Client: How does a nanobody grip a surface where greasy side chains sit among charges and exposed backbone groups that need hydrogen bonds? That is the problem at this site on an HTH LytTR-type domain-containing protein.

The target is: MKINYLWDTNYAKNEIRVQLHPSNQNLKINITSKQQLEVIDPKNQRHLNLDHQQILLIEAMDNLSKIYTIDNRIYYVRGRLKDLEYLAGEKIFRINNSLILNLNEVQSFKSGKYARLEVQTNDDQIFVVSRHYAKQIREIL

The starting nanobody is: QLQLVESGGGLVQAGGSMRLSCAASRNTKYYIVGWHRQAPGKQRELVAKIFFGEKNYADSVKGRFTISRDNTKNTVYLQMNSLKVEDTAVYYCAAFGISFLQEYWGQGTQVTVSS

This is the structural model for those sequences.
């Protein structure tokens, strides 16, 4: 199967156009793109693009969200956690009012008090999933 | 469980220097690791902490004490310079998980600064 890439600024930045011969209309196409988030490095105030899968967790701040990465870096992004809930499609999921957690990093979990869920990451960090999110996250894990 | 063992305490003259070590049973790179101290008759107070390369110090030690981490040895250090009699205390290493649901303490090491 041949794949041709054409770069055209007339498309929106989030738009992909796939042209197929009609005989392939039942072809399942999985498009994998490098999903990135624009973040601010607090050391130098520069903006850079962070791969979503580098995110370990995101912590709520007042007007910013604080991002902790798997490689031990801290970044900031403008906005509240609700503005970042679209990351759930990559299993980077809100777990309570204060935190979004990369569920791909969860090693184990157990039931907590009051219908909550306790998750442990590969790095032995423990987080509490609130009742509101616990049922949905248990099904993902 | 994360285990923390302090070492390096002892007797030192005022104006002198001393380095404390906190050896951890495993990697602490995702923990907030710090030194706390408790002088006789006083409440335990934070001295310095390190988290993801960010360092914070109590005002009373700023400029004199330096915290550092060696992840290859699972060890956190407190370099104490220009020591004062007021720095006399039991120094404890502590590690907190990011969510503060995990809290581990060492047994403490005595630091005595004599005039």

Consultant: Every structure and binding outcome here is predicted rather than measured. Numbering is sequential along each chain, with no antibody scheme. At the start, the binder's CDR1 loop reaches target Leu56, Ile70 and the acidic pair Asp123 and Asp124. CDR2 lies against target Tyr68 and Ile74, while CDR3 follows the target strand from Asp124 to Phe127.

Client: What does Gln102Pro do in CDR3?

Consultant: It is predicted to weaken binding greatly. Gln102 rests on target Ile126 and hydrogen-bonds to the backbone of Asp124 and Ile126. Proline cannot donate hydrogen bonds and restricts the loop, which may be why this candidate has no reliable pose.

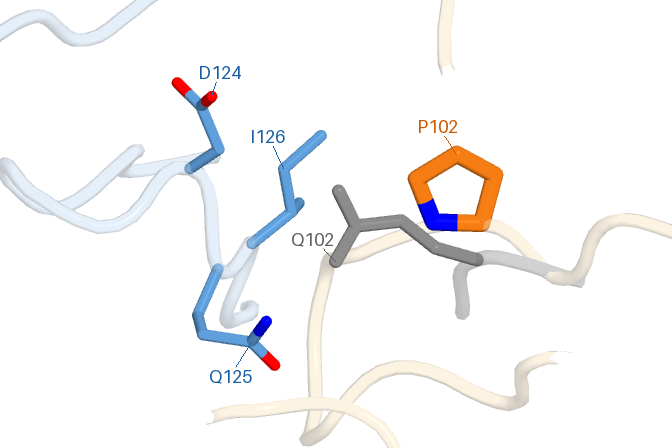
Gln102Pro is overlaid on the earlier pose, with the old side chain gray, the new one orange and target Asp124, Gln125 and Ile126 blue. Each close-up shows one of several predicted models, with close polar atoms joined by dashes; the description keeps to bonds found in a majority of the models.

Client: And Tyr30His, in CDR1?

Consultant: That is predicted to strengthen binding greatly, so it becomes the incumbent, the design to beat. Histidine keeps tyrosine's contacts with target Leu56, Asp123 and Gln125 and its hydrogen bond to the Ile70 backbone. It adds packing against Ile70 and a hydrogen bond to Asp123, although binder Arg26 loses its packing against target Asp124. A compact polar ring plausibly suits this partly greasy, partly acidic spot.

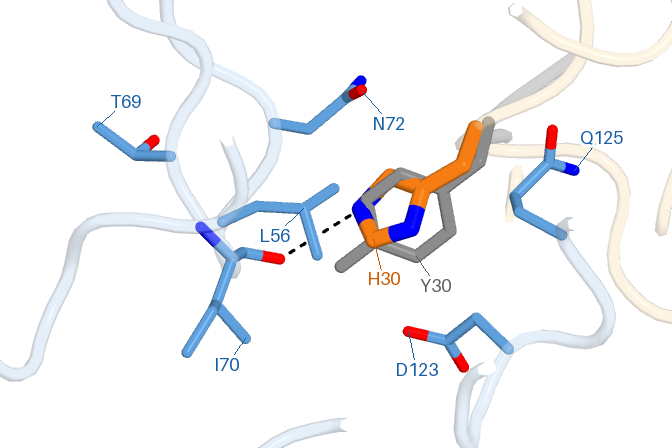
Tyr30His is shown with target Leu56, Ile70, Asp123 and Gln125.

Client: What about Lys29Tyr + His30Val + Ser99Val, across CDR1 and CDR3?

Consultant: Binding is predicted to weaken sharply, and no dependable pose emerges. Lys29 only grazes the target, but His30 hydrogen-bonds to target Ile70 and Asp123, and Ser99 to the Ile126 backbone. Valine side chains cannot make such bonds, though the blame cannot be divided among the mutations.

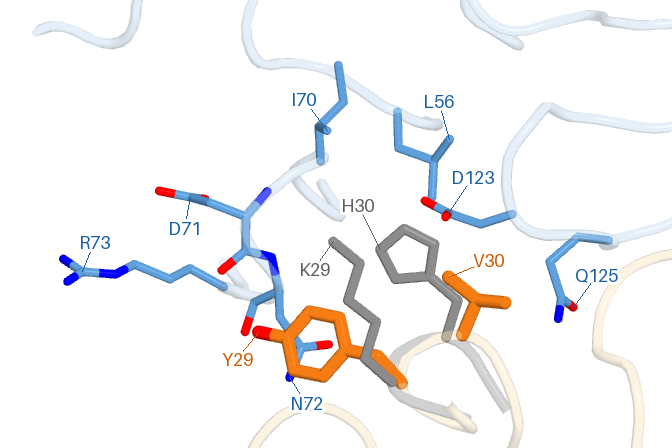
His30Val and Lys29Tyr are overlaid on the earlier pose near target Ile70, Asn72 and Asp123.

Client: How does Phe52Met fare in CDR2?

Consultant: It is predicted to weaken binding greatly. Phe52 lies against target Tyr68, Asn72, Arg73 and Ile74. Methionine keeps all but Arg73, and binder His30 gains a backbone hydrogen bond to target Gln125. Those contacts hardly explain so large a loss; perhaps a flexible chain fits less snugly than a flat ring.

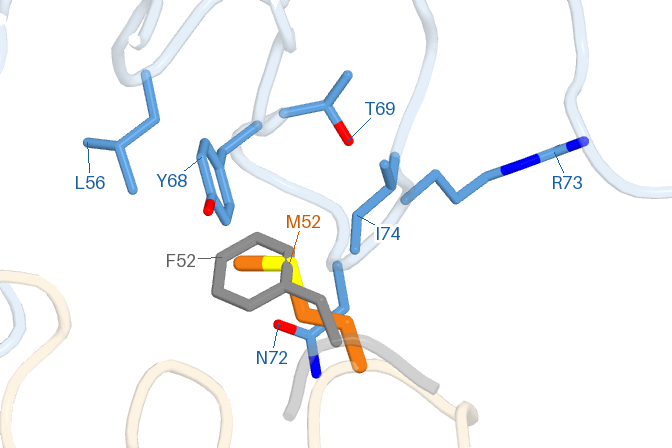
Phe52Met is shown with target Tyr68, Asn72, Arg73 and Ile74.

Client: And His30Phe + Ser99Asp + Leu101Glu?

Consultant: Together they are predicted to weaken binding severely, leaving no trustworthy pose. Phenylalanine lacks the polar atoms with which His30 bonds to the target. In CDR3, acids replace two residues that meet target Ile126, and they may be unwelcome beside its greasy side chain and backbone carbonyl.

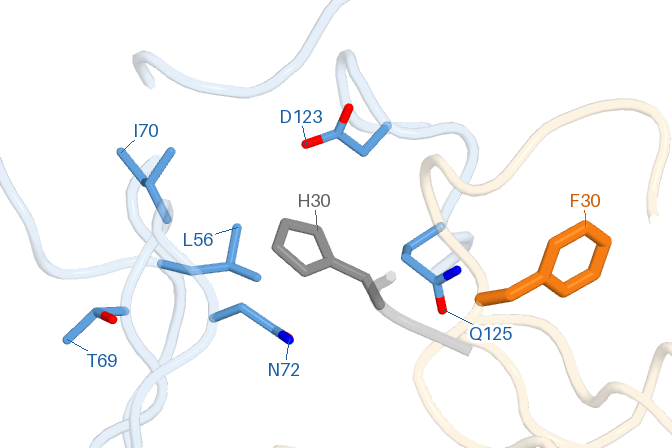
His30Phe is overlaid on the earlier pose near target Leu56, Ile70 and Asp123.

Client: What happens with Phe52Leu?

Consultant: This mutation is predicted to weaken binding greatly. The candidate cannot be placed with confidence, so its contacts are unknown. Leucine is hydrophobic too, which suggests that the surface around target Tyr68 and Ile74 favors the ring's shape as well as its greasiness.

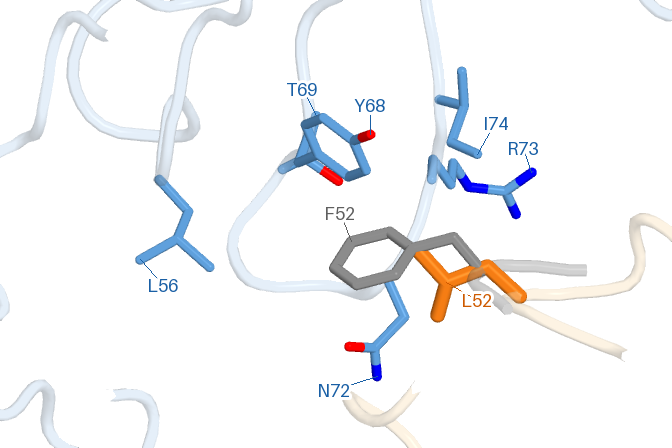
Phe52Leu is shown with target Tyr68, Asn72 and Ile74.

Client: How about His30Ile + Gly97Asn + Ile98Trp?

Consultant: The set is predicted to weaken binding heavily, with no convincing pose. In the incumbent's CDR3, Gly97 skims target Gln125, while Ile98 bonds to it through the backbone and leans on Gln125 and Phe127. Larger residues might crowd this strand, but His30's side-chain hydrogen bonds are removed too, so the cause is unresolved.

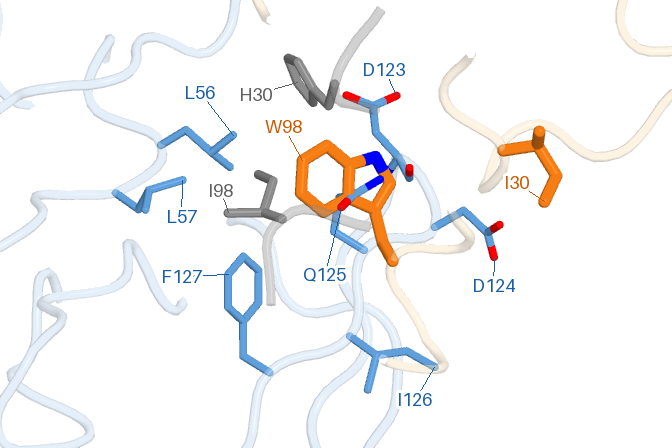
Ile98Trp and His30Ile are overlaid on the earlier pose near target Leu56, Gln125 and Phe127.

Client: What does Gly53Asp do in CDR2?

Consultant: It is predicted to strengthen binding and joins His30 in the incumbent. Glycine has no stable contact, whereas aspartate lies against target Lys43 and Arg73, forms a salt bridge with Lys43 and pairs its backbone with that of Asn72. An acid probably suits this basic patch. Elsewhere, binder Asn27 gains a hydrogen bond to target Asp123, and binder Lys29 gains packing and a backbone hydrogen bond with target Asn72.

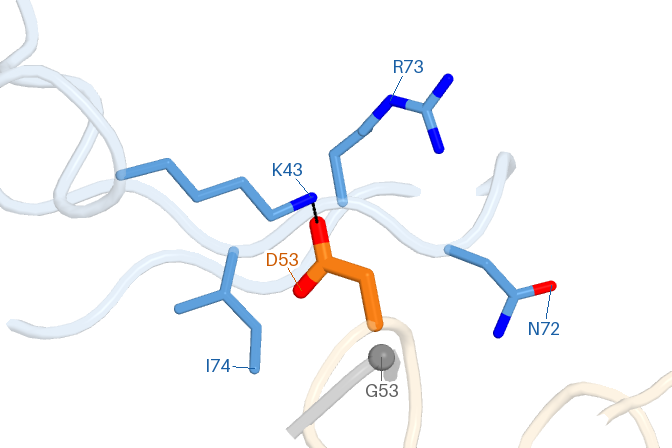
Gly53Asp is shown with target Lys43, Asn72 and Arg73.

Client: And Arg26Tyr + Phe52Val + Gln102Leu, one in each loop?

Consultant: Binding is predicted to weaken greatly, and the pose is uncertain. The mutations remove the charge that pairs with target Asp124, the ring covering Tyr68 and Ile74, and the amide that bonds to the Asp124 and Ile126 backbone. Any of these losses could matter.

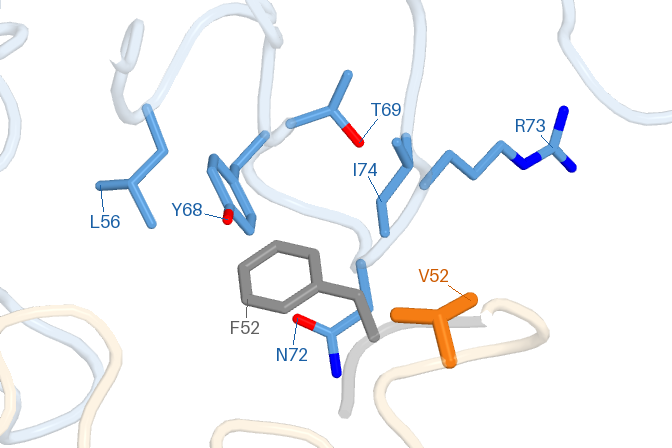
Phe52Val is shown with target Leu56, Tyr68 and Ile74.

Client: What about His30Tyr + Tyr31Trp + Phe100Gly?

Consultant: This candidate is predicted to strengthen binding, and all three mutations carry forward. Tyr30 retains the contacts with target Leu56 and Ile70, trading packing against Asp123 and Gln125 for a backbone hydrogen bond to Gln125. Next door in CDR1, Tyr31 hydrogen-bonds to target Asp124, whereas Trp31 bonds to Asp123, still resting on Gln125. Binder position 100 makes no stable contact either way.

No single mutation earns the credit. Since histidine beats tyrosine in the starting background, the preference at position 30 may depend on its neighbors, or the other mutations may cover a cost.

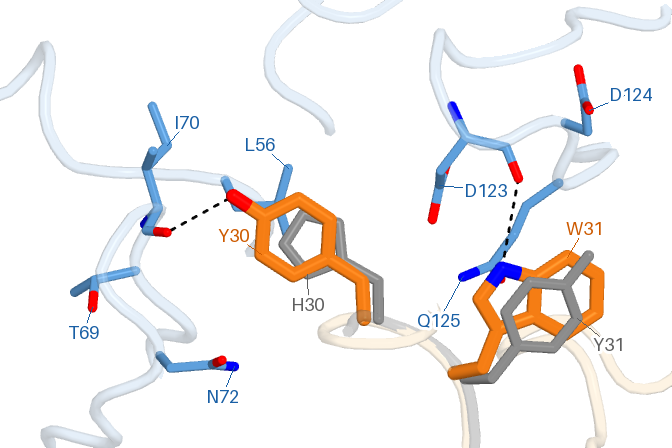
His30Tyr and Tyr31Trp are shown with target Ile70, Asp123, Asp124 and Gln125.

Client: How does Glu54Thr + Gly97Thr + Ile98Leu compare?

Consultant: It is predicted to weaken binding. In CDR2, Thr54 loses glutamate's salt bridge to target Lys66 and only brushes Ile74. Leu98 keeps target Leu57 and reaches Glu59, but lets go of Gln125 and Phe127. Thr97 now rests on target Gln125, and binder Lys29 adds contacts with target Ile70 and Asn72, apparently too little to compensate.

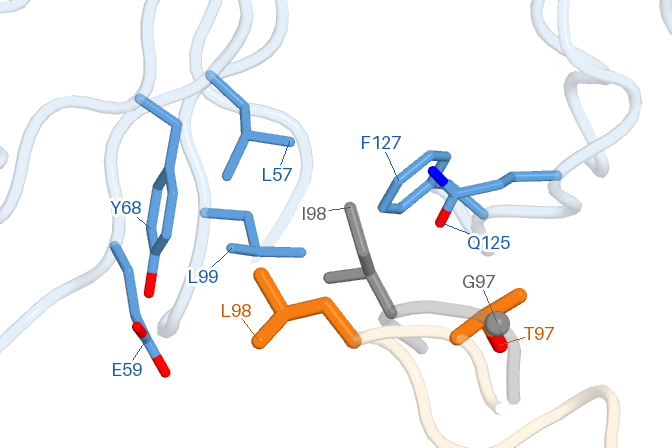
Ile98Leu and Gly97Thr are shown with target Leu57, Glu59, Gln125 and Phe127.

Client: And Trp31Lys + Phe52Met + Gln102Trp?

Consultant: They are predicted to weaken binding sharply, without a reliable pose. The side chains that hydrogen-bond to target Asp123, Asp124 and Ile126 from positions 31 and 102 are replaced. Phe52Met is costly alone in an earlier background, so the share of the other two is unclear.

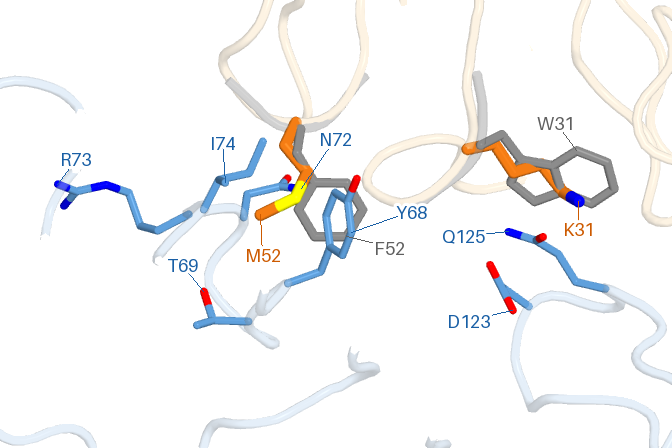
Phe52Met and Trp31Lys are overlaid on the earlier pose near target Tyr68, Ile74 and Asp123.

Client: What does Lys29His do in CDR1?

Consultant: Binding is predicted to weaken. Both residues hydrogen-bond through their backbone to target Asn72, and histidine adds packing there, so the contacts do not explain the decline.

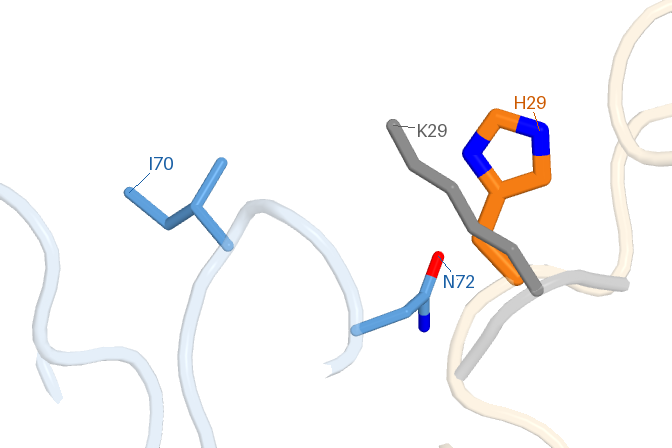
Lys29His is shown with target Ile70 and Asn72.

Client: And Ser99Tyr, in CDR3?

Consultant: It is predicted to weaken binding greatly. Serine bonds to the target Ile126 backbone and sits against Phe127. Tyrosine gives up both and meets target Leu99 instead, while binder Trp31 gains packing with target Asp123. The ring probably carries its hydroxyl too far out to bond to the strand.

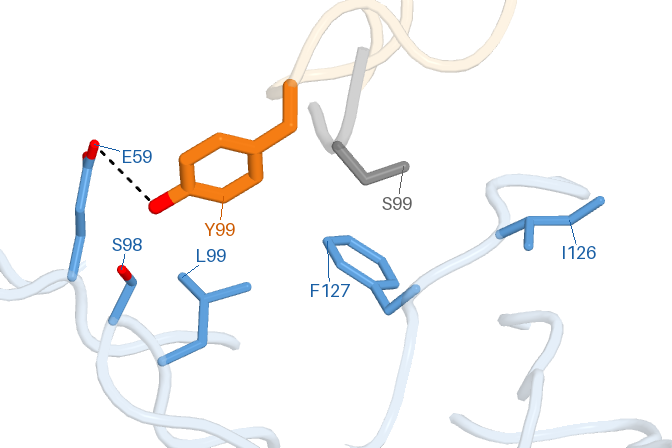
Ser99Tyr is shown with target Leu99, Ile126 and Phe127.

Client: How about Tyr30Thr?

Consultant: That is predicted to weaken binding severely. Threonine hydrogen-bonds to target Asp123 and Gln125 but loses Leu56 and Ile70, and binder Trp31 loses a hydrogen bond to target Asp123. A short side chain seems unable to span this spot as tyrosine and histidine do.

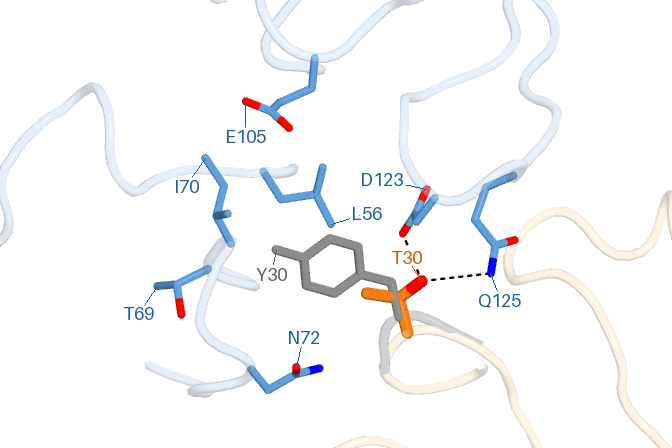
Tyr30Thr is shown with target Leu56, Ile70, Asp123 and Gln125.

Client: What does Phe52Leu do on this incumbent?

Consultant: Here too it is predicted to weaken binding greatly. Phenylalanine touches target Leu56, Tyr68, Asn72 and Ile74; leucine keeps only Ile74. Binder Tyr30 shifts from target Ile70 toward Tyr68 and Thr69, and binder Lys29 swaps its hydrogen bond to target Asn72 for packing. The ring may therefore help position CDR1.

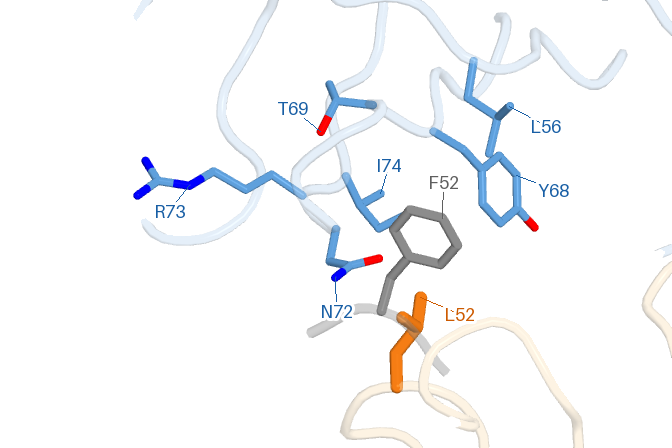
Phe52Leu is shown with target Leu56, Tyr68, Asn72 and Ile74.

Client: Which candidate is best overall?

Consultant: The one carrying Tyr31Trp + Gly53Asp + Phe100Gly, with position 30 back at tyrosine. Relative to the start, that combination is predicted to strengthen binding greatly, with a confidently modelled interface.

Its sequence is: QLQLVESGGGLVQAGGSMRLSCAASRNTKYWIVGWHRQAPGKQRELVAKIFFDEKNYADSVKGRFTISRDNTKNTVYLQMNSLKVEDTAVYYCAAFGISGLQEYWGQGTQVTVSS

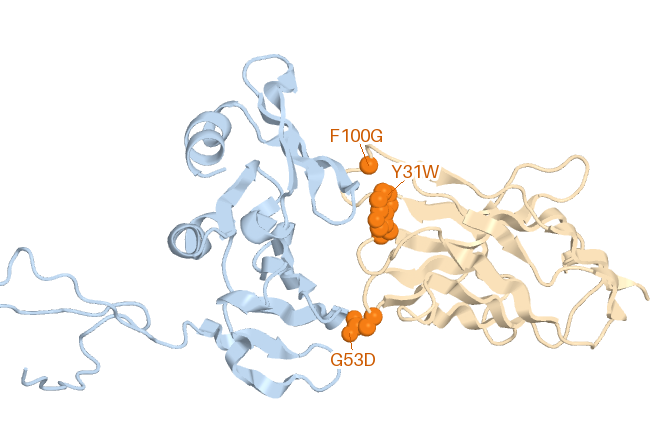
The whole final complex is shown with the target pale blue, the binder pale orange and side chains that differ from the start as orange spheres.

Client: So what does this target want from a binder?

Consultant: The predictions favor phenylalanine at binder position 52, over target Tyr68 and Ile74, and a hydrogen-bonding ring at 30, tyrosine or histidine, reaching target Leu56 and Ile70. They favor a small hydroxyl at 99 for the target Ile126 backbone, and an acid at 53 facing target Lys43.

Binder Gln102 supplies an amide for the target strand, though only proline tests it alone. Support for binder Trp31 beside target Asp123, Glu54 beside target Lys66 and Ile98 against target Phe127 comes from combined mutations and is less certain.

Avoid leucine or methionine at binder position 52, threonine at 30, histidine at 29, a bulky ring at 99 and proline at 102. In these models, side chains do best when they cover the greasy patches while preserving hydrogen bonds to the target's backbone.